# A nanobody against a MoaD/ThiS family protein

Our target was a MoaD/ThiS family protein from Candidatus Nitrosocosmicus sp. SS, or possibly one domain of it: MQIVVKMTSSIQIKMLYFAQVRDITQIPNEVLEIKQNSSTKDLLTLLYNKYPKLKDEKNLSISINCLISNSDIVLRNLDEVALLPPISGG

We began with this nanobody: DVQLQESGGGLVQAGGSLRLSCAASGSLSSFWYTGWWRQAPGKEREFVARILKSGTTDLADSVKGRFTISIDSAENTLALQMNRLKPEDTAVYYCFALDDGRYWGQGTQVTVSS

Here is the predicted structure of the unmutated complex.
């Protein structure tokens, strides 16, 4: 029988930054630690606070695990999230 | 940099099985995740399966129950066991790894005849 482990849990997200997004972040990728049950929208809010110049980029695309996301979803531990210009590259 | 090389593709009759392998230049267990994507003629590349560094696996709904992904640590190879193959599984299959970026193999052709 499993004892409930009560934690303020975090998850790890692998961020990838492409094109002019990378110019803003000055790094091609990083690992972010965010609260469990954070959504795509929560992640974007965190990123805009960390990299304010991202607000100047119109129509950024987000991919989650190499799939373009068109909705706000709950992220899972070890998800890969890429920020891309409006035209996604493979 | 990471180099990936697929093998094991070929022609197989519907209902048959095939096992794909992917050799990597770095330790597969150190990647954020590794997996398989496929591309049929005239279609976009689509996700097939992945295994995360935690050991958790994800499979596309279209292959659940038929395909199994695994890592052979001794051989440092990623495998995709494909059972009960259908003509719809015909595609070029690409090995993929996420590390400090996205890395793709050159692809191996799988053709399933009826």
């Amino acid at each position: 029988m499993q004892i409930v482990v009560k934690m303020t849990s975090s998850i790890q997200i692998k961020m990838l930054y492409f094109a002019q997004v990378r110019d803003i972040t000055q790094i091609p990728n990083e690992v972010l630690e965010i609260k469990q049950n954070s959504s795509t929208k929560d992640l974007l809010t965190l990123l805009y606070n960390k990299y304010p110049k991202l607000k100047d980029e119109k129509n950024l695309s987000i991919s989650i695990n190499c799939l373009i996301s068109n909705s706000d979803i709950v992220l899972r531990n070890l998800d890969e999230v890429a920020l891309l210009p409006p035209i996604s590259g493979g | 940099d990471v180099q990936l090389q697929e093998s094991g593709g070929g022609l197989v009759q519907a209902g048959g099985s095939l096992r794909l392998s992917c050799a990597a230049s770095g330790s597969l267990s150190s990647f954020w995740y590794t997996g398989w994507w496929r591309q049929a003629p005239g279609k976009e590349r689509e996700f097939v399966a992945r295994i995360l560094k935690s050991g958790t696996t994800d499979l596309a709904d279209s292959v659940k129950g038929r395909f199994t992904i695994s890592i052979d640590s001794a051989e440092n190879t990623l495998a995709l066991q494909m059972n009960r193959l259908k003509p719809e599984d015909t595609a070029v299959y690409y090995c993929f790894a996420l590390d400090d970026g996205r890395y793709w193999g050159q692809g191996t052709q799988v053709t399933v005849s009826s």

The site combined target strands, carrying K14, L16, F18 and E80, with target loops, carrying N65, C66, L67, R76 and L78. Numbering runs sequentially along each chain, without an antibody scheme. The structures and binding effects here all came from prediction and are presumably reasonable guesses, but none was measured.

A script chose the nanobody mutations, and each round was built on the running best and compared with it.

## The CDR loops at the target's strands and L78

Round 1 combined W32->L + D100->Y. In CDR1, W32 had rested against target Q12, K14, V31 and L78 and hydrogen-bonded to the L78 backbone. In CDR3, the backbone of D100 had bonded to target N29. Computed binding went down sharply, and no reliable pose emerged. Leucine lacks tryptophan's broad ring and hydrogen-bond donor, a plausible cause, though either mutation could have been responsible.

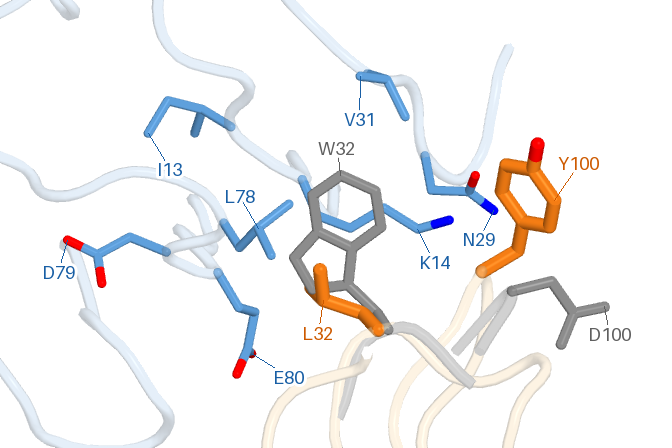
W32->L + D100->Y on the earlier design's pose near target K14, N29, V31 and L78, with old side chains gray, new ones orange and target residues blue. These views use one predicted model apiece and draw its polar contacts as dashes; the discussion ignores those that don't recur across predictions.

Round 2 tried L52->I in CDR2, where the leucine had leaned on target L78. This was predicted to be deleterious, and the model could not place the nanobody with confidence. Isoleucine is just as hydrophobic but branches closer to the backbone, so shape may have mattered here.

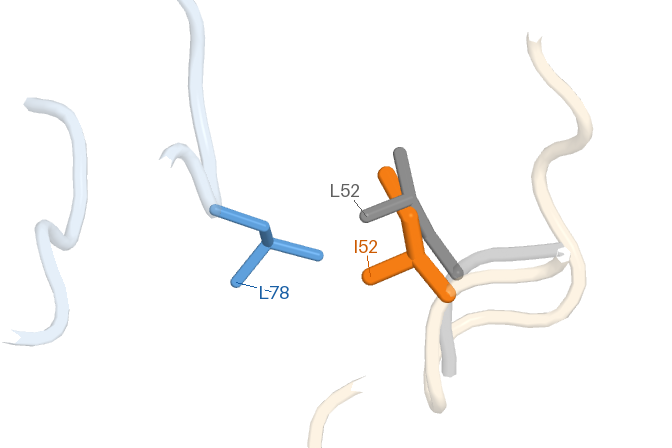
L52->I beside target L78.

Round 3 made D99->N + R102->Y in CDR3. D99 had a backbone hydrogen bond to target K14. R102 had lain against target L16, F18 and C66, hydrogen-bonded to S63 and formed a salt bridge with E80. The pair was expected to reduce affinity greatly, and the pose became uncertain. I suspect the loss of arginine's charge, although this round could not separate the mutations.

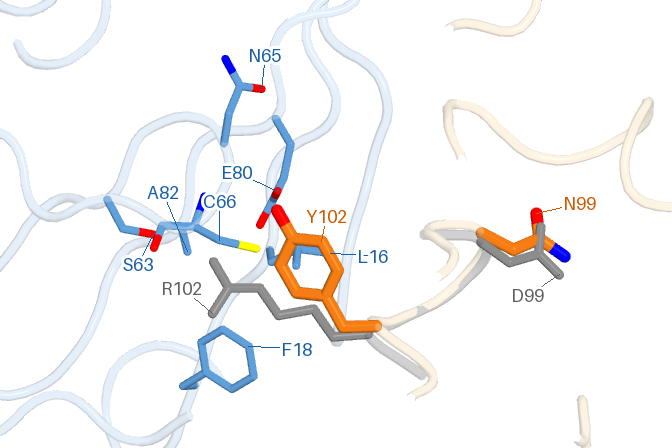
D99->N + R102->Y on the earlier pose, near target L16, F18, S63, C66 and E80.

Round 4 brought S54->N to CDR2, where the serine had only grazed target L78. Computed binding went up substantially, and this became the running best. The asparagine now sat against L78. Its extra length probably helped the loop cover that exposed leucine, though this was a small change in contact for so large an effect.

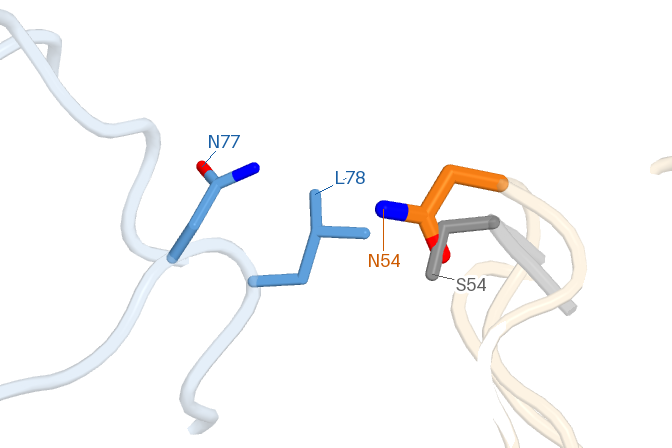
S54->N with target N77 and L78.

Round 5 paired F96->V + D100->P in CDR3. F96 had contacted target C66, and D100 had its backbone bond to target N29. The combination was predicted to be severely damaging, leaving no trustworthy pose. Valine might have fallen short of C66, or proline might have distorted the backbone.

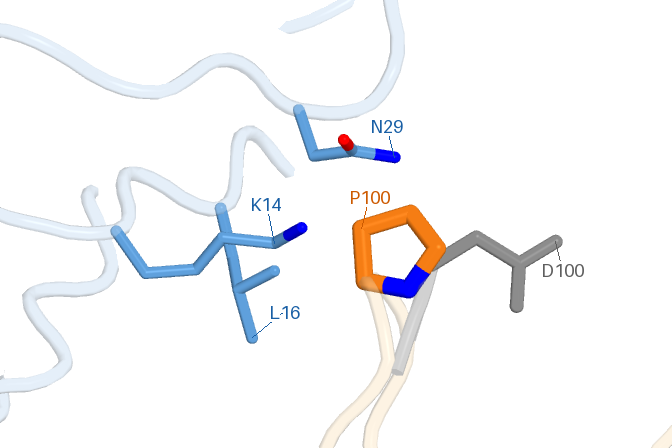
D100->P on the earlier pose, with target K14, L16 and N29.

In round 6 the mutations were N54->S + L98->M. N54 had touched target L78, while L98 in CDR3 had nestled against target K14, L16 and E80. This was expected to hurt badly, and the model found no convincing placement. Returning to serine undid the gain of round 4, which may have been explanation enough, so methionine's own effect stayed unknown.

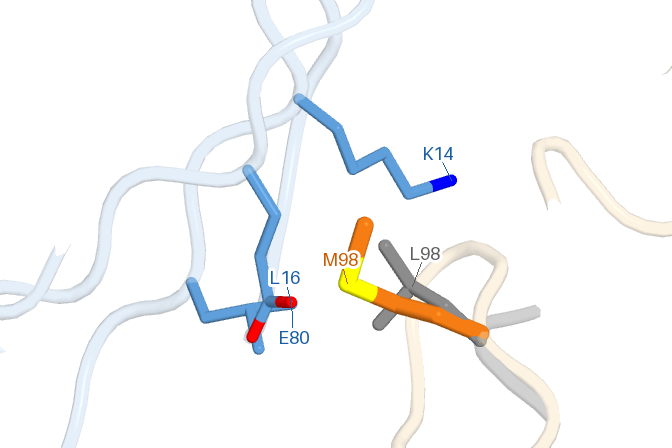
L98->M on the earlier pose, among target K14, L16 and E80.

## CDR2 and the target's R76 loop

Round 7 introduced D58->E + D99->V. D58 in CDR2 had formed a salt bridge with target R76, and D99 had its backbone bond to target K14. The pair was expected to enhance affinity, and both mutations were carried forward. E58 kept the salt bridge and V99 kept the backbone bond, so the contacts did not explain the gain. Glutamate's longer reach or valine's liking for an extended backbone may have contributed.

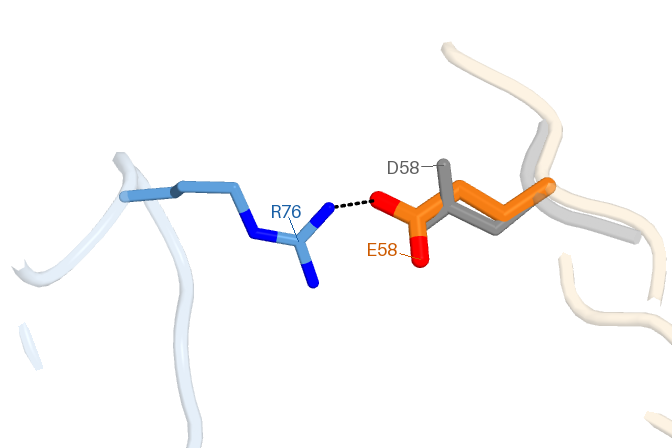
D58->E facing target R76.

Round 8 tested R50->S in CDR2. The arginine had hydrogen-bonded to target N65 and formed a salt bridge with D79, while sitting near the like charge of target R76. The mutation was predicted to be strongly deleterious, with no dependable pose. Serine was presumably too short to replace those polar contacts, and relieving any repulsion apparently did not compensate.

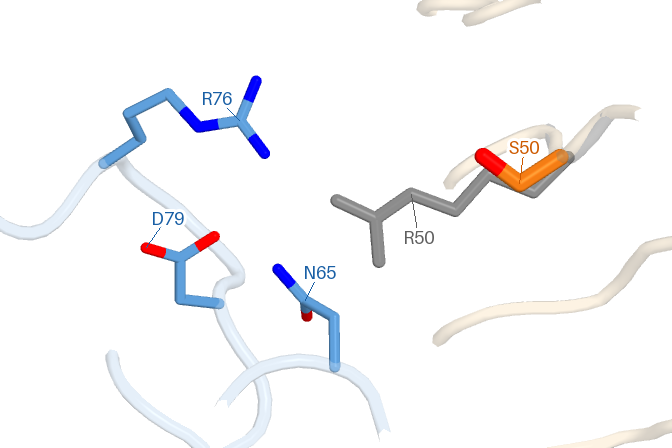
R50->S on the earlier pose, near target N65, R76 and D79.

## Around target E80 and C66

Round 9 combined Y33->W + F96->Y. Y33 in CDR1 had hydrogen-bonded to target E80, and F96 had rested on target C66. This was predicted to be advantageous, and it became the running best.

W33 kept a bond to E80 and added contact with target N65. Y96 stayed on C66 and gained its own bond to E80, while the nanobody's R102 picked up contact with target F18 again. Rings bearing hydrogen-bond donors seemed to suit this acidic spot, but neither mutation could be credited alone.

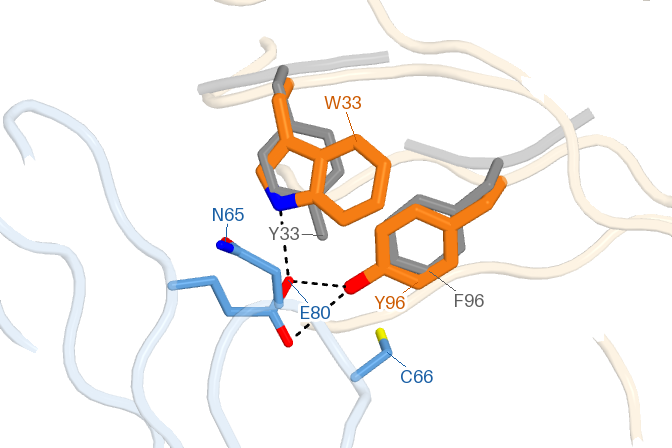
Y33->W + F96->Y around target N65, C66 and E80.

Round 10 made R102->I, at the arginine that had spanned target L16, F18, C66, S63 and E80. Computed binding fell steeply. Isoleucine retained only the contact with L16. The nanobody's Y96 also lost its bond to E80, although W33 now pressed against that glutamate. The position seemed to need arginine's long stem for the hydrophobic patch and its charged tip for S63 and E80.

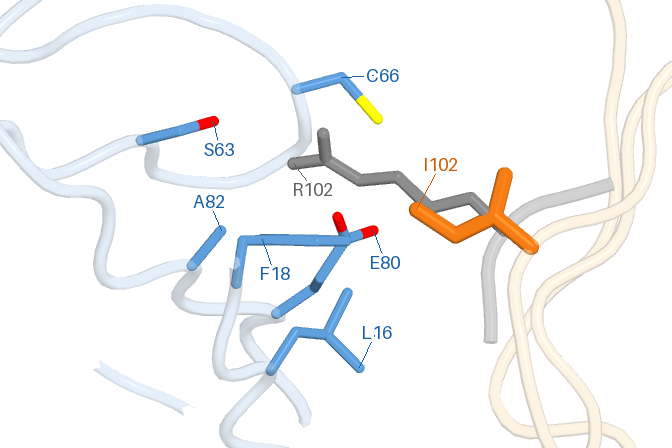
R102->I with target L16, F18, S63, C66 and E80.

Round 11 tried Y96->G + L98->N. Y96 had touched target C66 and bonded to E80, and L98 had lain against target K14, L16 and E80. The pair was expected to reduce affinity.

Glycine made no lasting contact. N98 stayed on K14 and hydrogen-bonded to E80, but left L16. The nanobody's W33, R50 and R102 shifted their contacts around target N65 and E80, while its W37 lost target L67 and R102 lost F18. The new polar bond probably could not repay the missing hydrophobic surface.

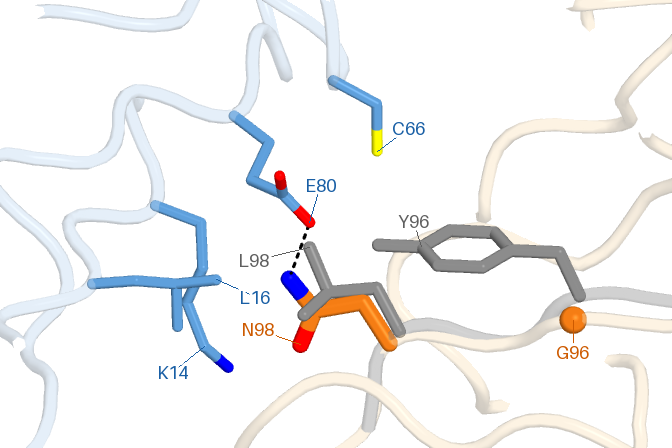
Y96->G + L98->N near target K14, L16, C66 and E80.

## The target's K14 strand and its neighbors

Round 12 tested W32->Y. By then the tryptophan covered target Q12, I13, K14, V31 and L78, and still bonded to the L78 backbone. The swap was predicted to be highly damaging. Tyrosine kept K14, V31 and L78 but lost Q12, I13 and the hydrogen bond. The nanobody's L52 also came off L78, while W33 gained a bond to target N65. Tryptophan's larger ring and the position of its NH both appeared to matter.

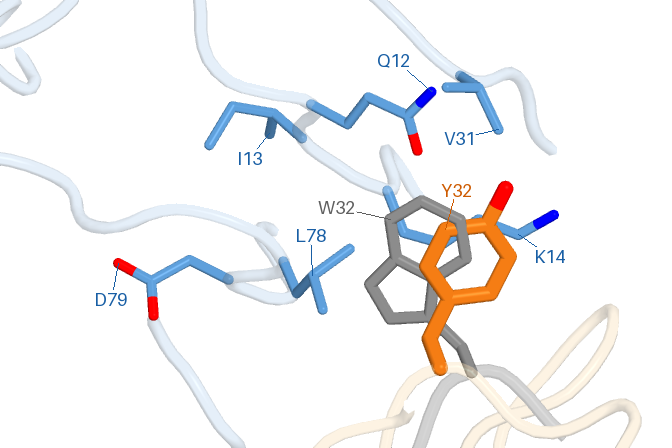
W32->Y with target Q12, I13, K14, V31 and L78.

Round 13 paired D100->I + R102->H. D100 had bonded through its backbone to target N29, and R102 had linked target L16, F18 and C66 with S63 and E80. Computed binding went far down, and the pose was no longer credible. Histidine is shorter than arginine and mostly uncharged, which fitted the earlier losses at 102, but isoleucine may have shared the blame.

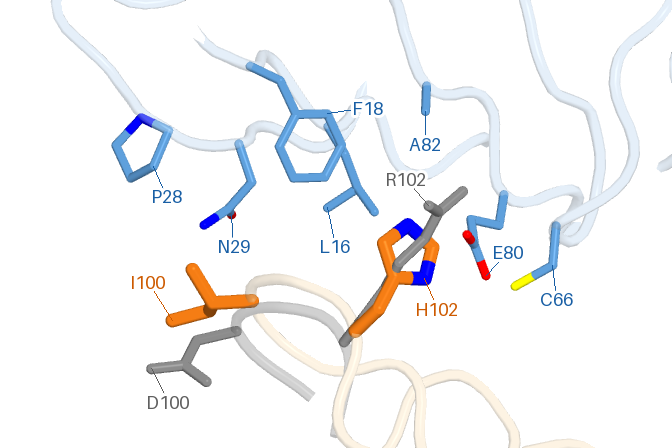
D100->I + R102->H on the earlier pose, near target L16, F18, N29, C66 and E80.

Round 14 made W32->M + Y96->K. W32 had stretched from target Q12 to L78, and Y96 had contacted target C66 and E80. This was expected to hurt considerably, and the model settled on no clear pose. Lysine could in principle pair with E80, but replacing both rings with flexible chains probably sacrificed too much fit.

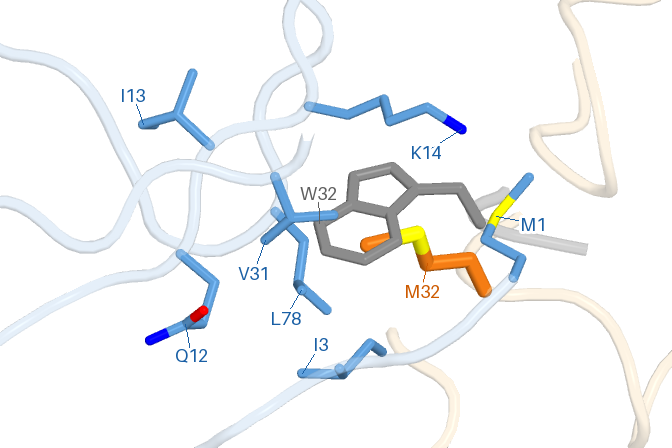
W32->M near target Q12, I13, K14, V31 and L78.

Round 15 introduced L98->P, where leucine had sat against target K14, L16 and E80. The predicted effect was strongly deleterious, and the nanobody's placement became unreliable. Proline has less reach and constrains the backbone, so it may also have disturbed the bonds that the nanobody's V99 and D100 made to the target strands.

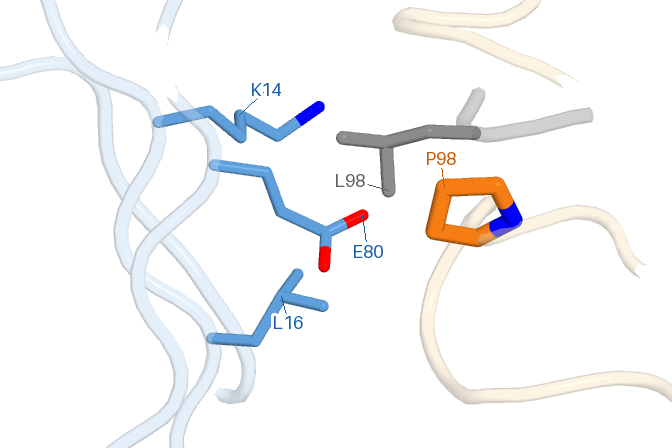
L98->P on the earlier pose, with target K14, L16 and E80.

## CDR2 at target L78

Round 16 tried K53->T, at a lysine that had rested on target L78. It was expected to reduce affinity. Threonine still touched L78. The nanobody's W32 gained a bond to the target D79 backbone and W33 gained one to N65, while R102 lost target F18. Lysine's longer stem may have covered L78 better, but these mixed changes gave no clear explanation.

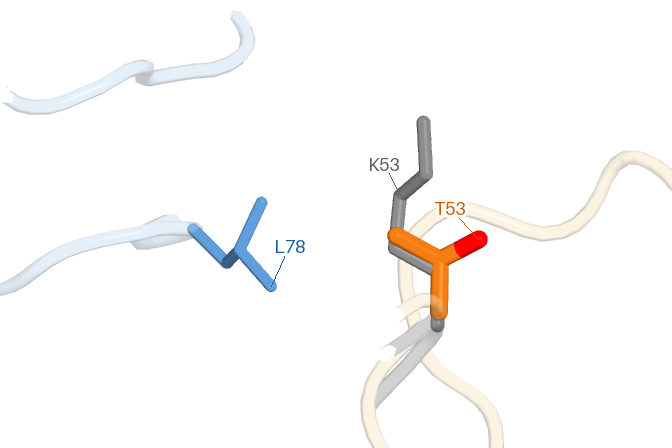
K53->T beside target L78.

## The design and its interface

The best design overall was the one from round 9: DVQLQESGGGLVQAGGSLRLSCAASGSLSSFWWTGWWRQAPGKEREFVARILKNGTTELADSVKGRFTISIDSAENTLALQMNRLKPEDTAVYYCYALVDGRYWGQGTQVTVSS

It carried Y33->W + S54->N + D58->E + F96->Y + D99->V. Its computed binding was far above that of the starting nanobody, and its interface was modelled with confidence.

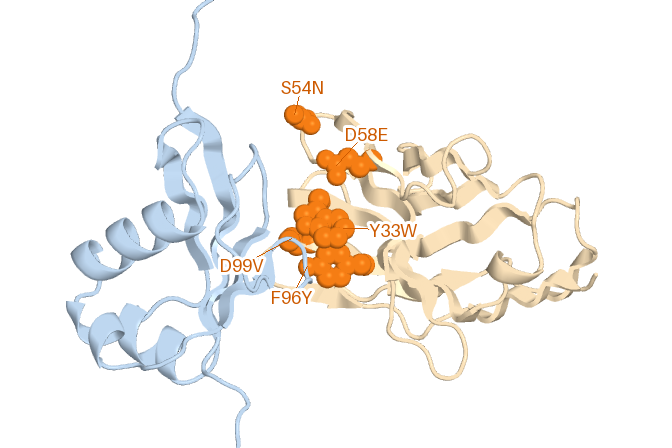
The whole final complex, with the target pale blue, the nanobody pale orange and the side chains that differ from the start as orange spheres.

So what did this target want? At the strands around its K14, the predictions favored a tryptophan at nanobody position 32, broad enough to reach from Q12 to L78 and able to bond to the backbone there. Leucine suited position 98, against target K14 and L16. Positions 99 and 100 bonded through their backbones, leaving their side-chain needs less certain.

Around target E80, they favored arginine at 102, offering both hydrophobic reach and positive charge, along with the donor-bearing rings of W33 and Y96, which were introduced together. The framework's W37, never varied, lay against target C66 and L67.

In CDR2, the predictions favored L52, K53 and N54 gathered on target L78, a long polar R50 reaching target N65, and an acid at 58 facing target R76.

They argued against replacing W32, R50 or R102 with smaller side chains, putting proline at 98, returning to serine at 54, or placing beta-branched residues at 52 and 53. Even swaps that looked conservative, such as leucine to isoleucine or tryptophan to tyrosine, were predicted to weaken binding at those closely fitted positions.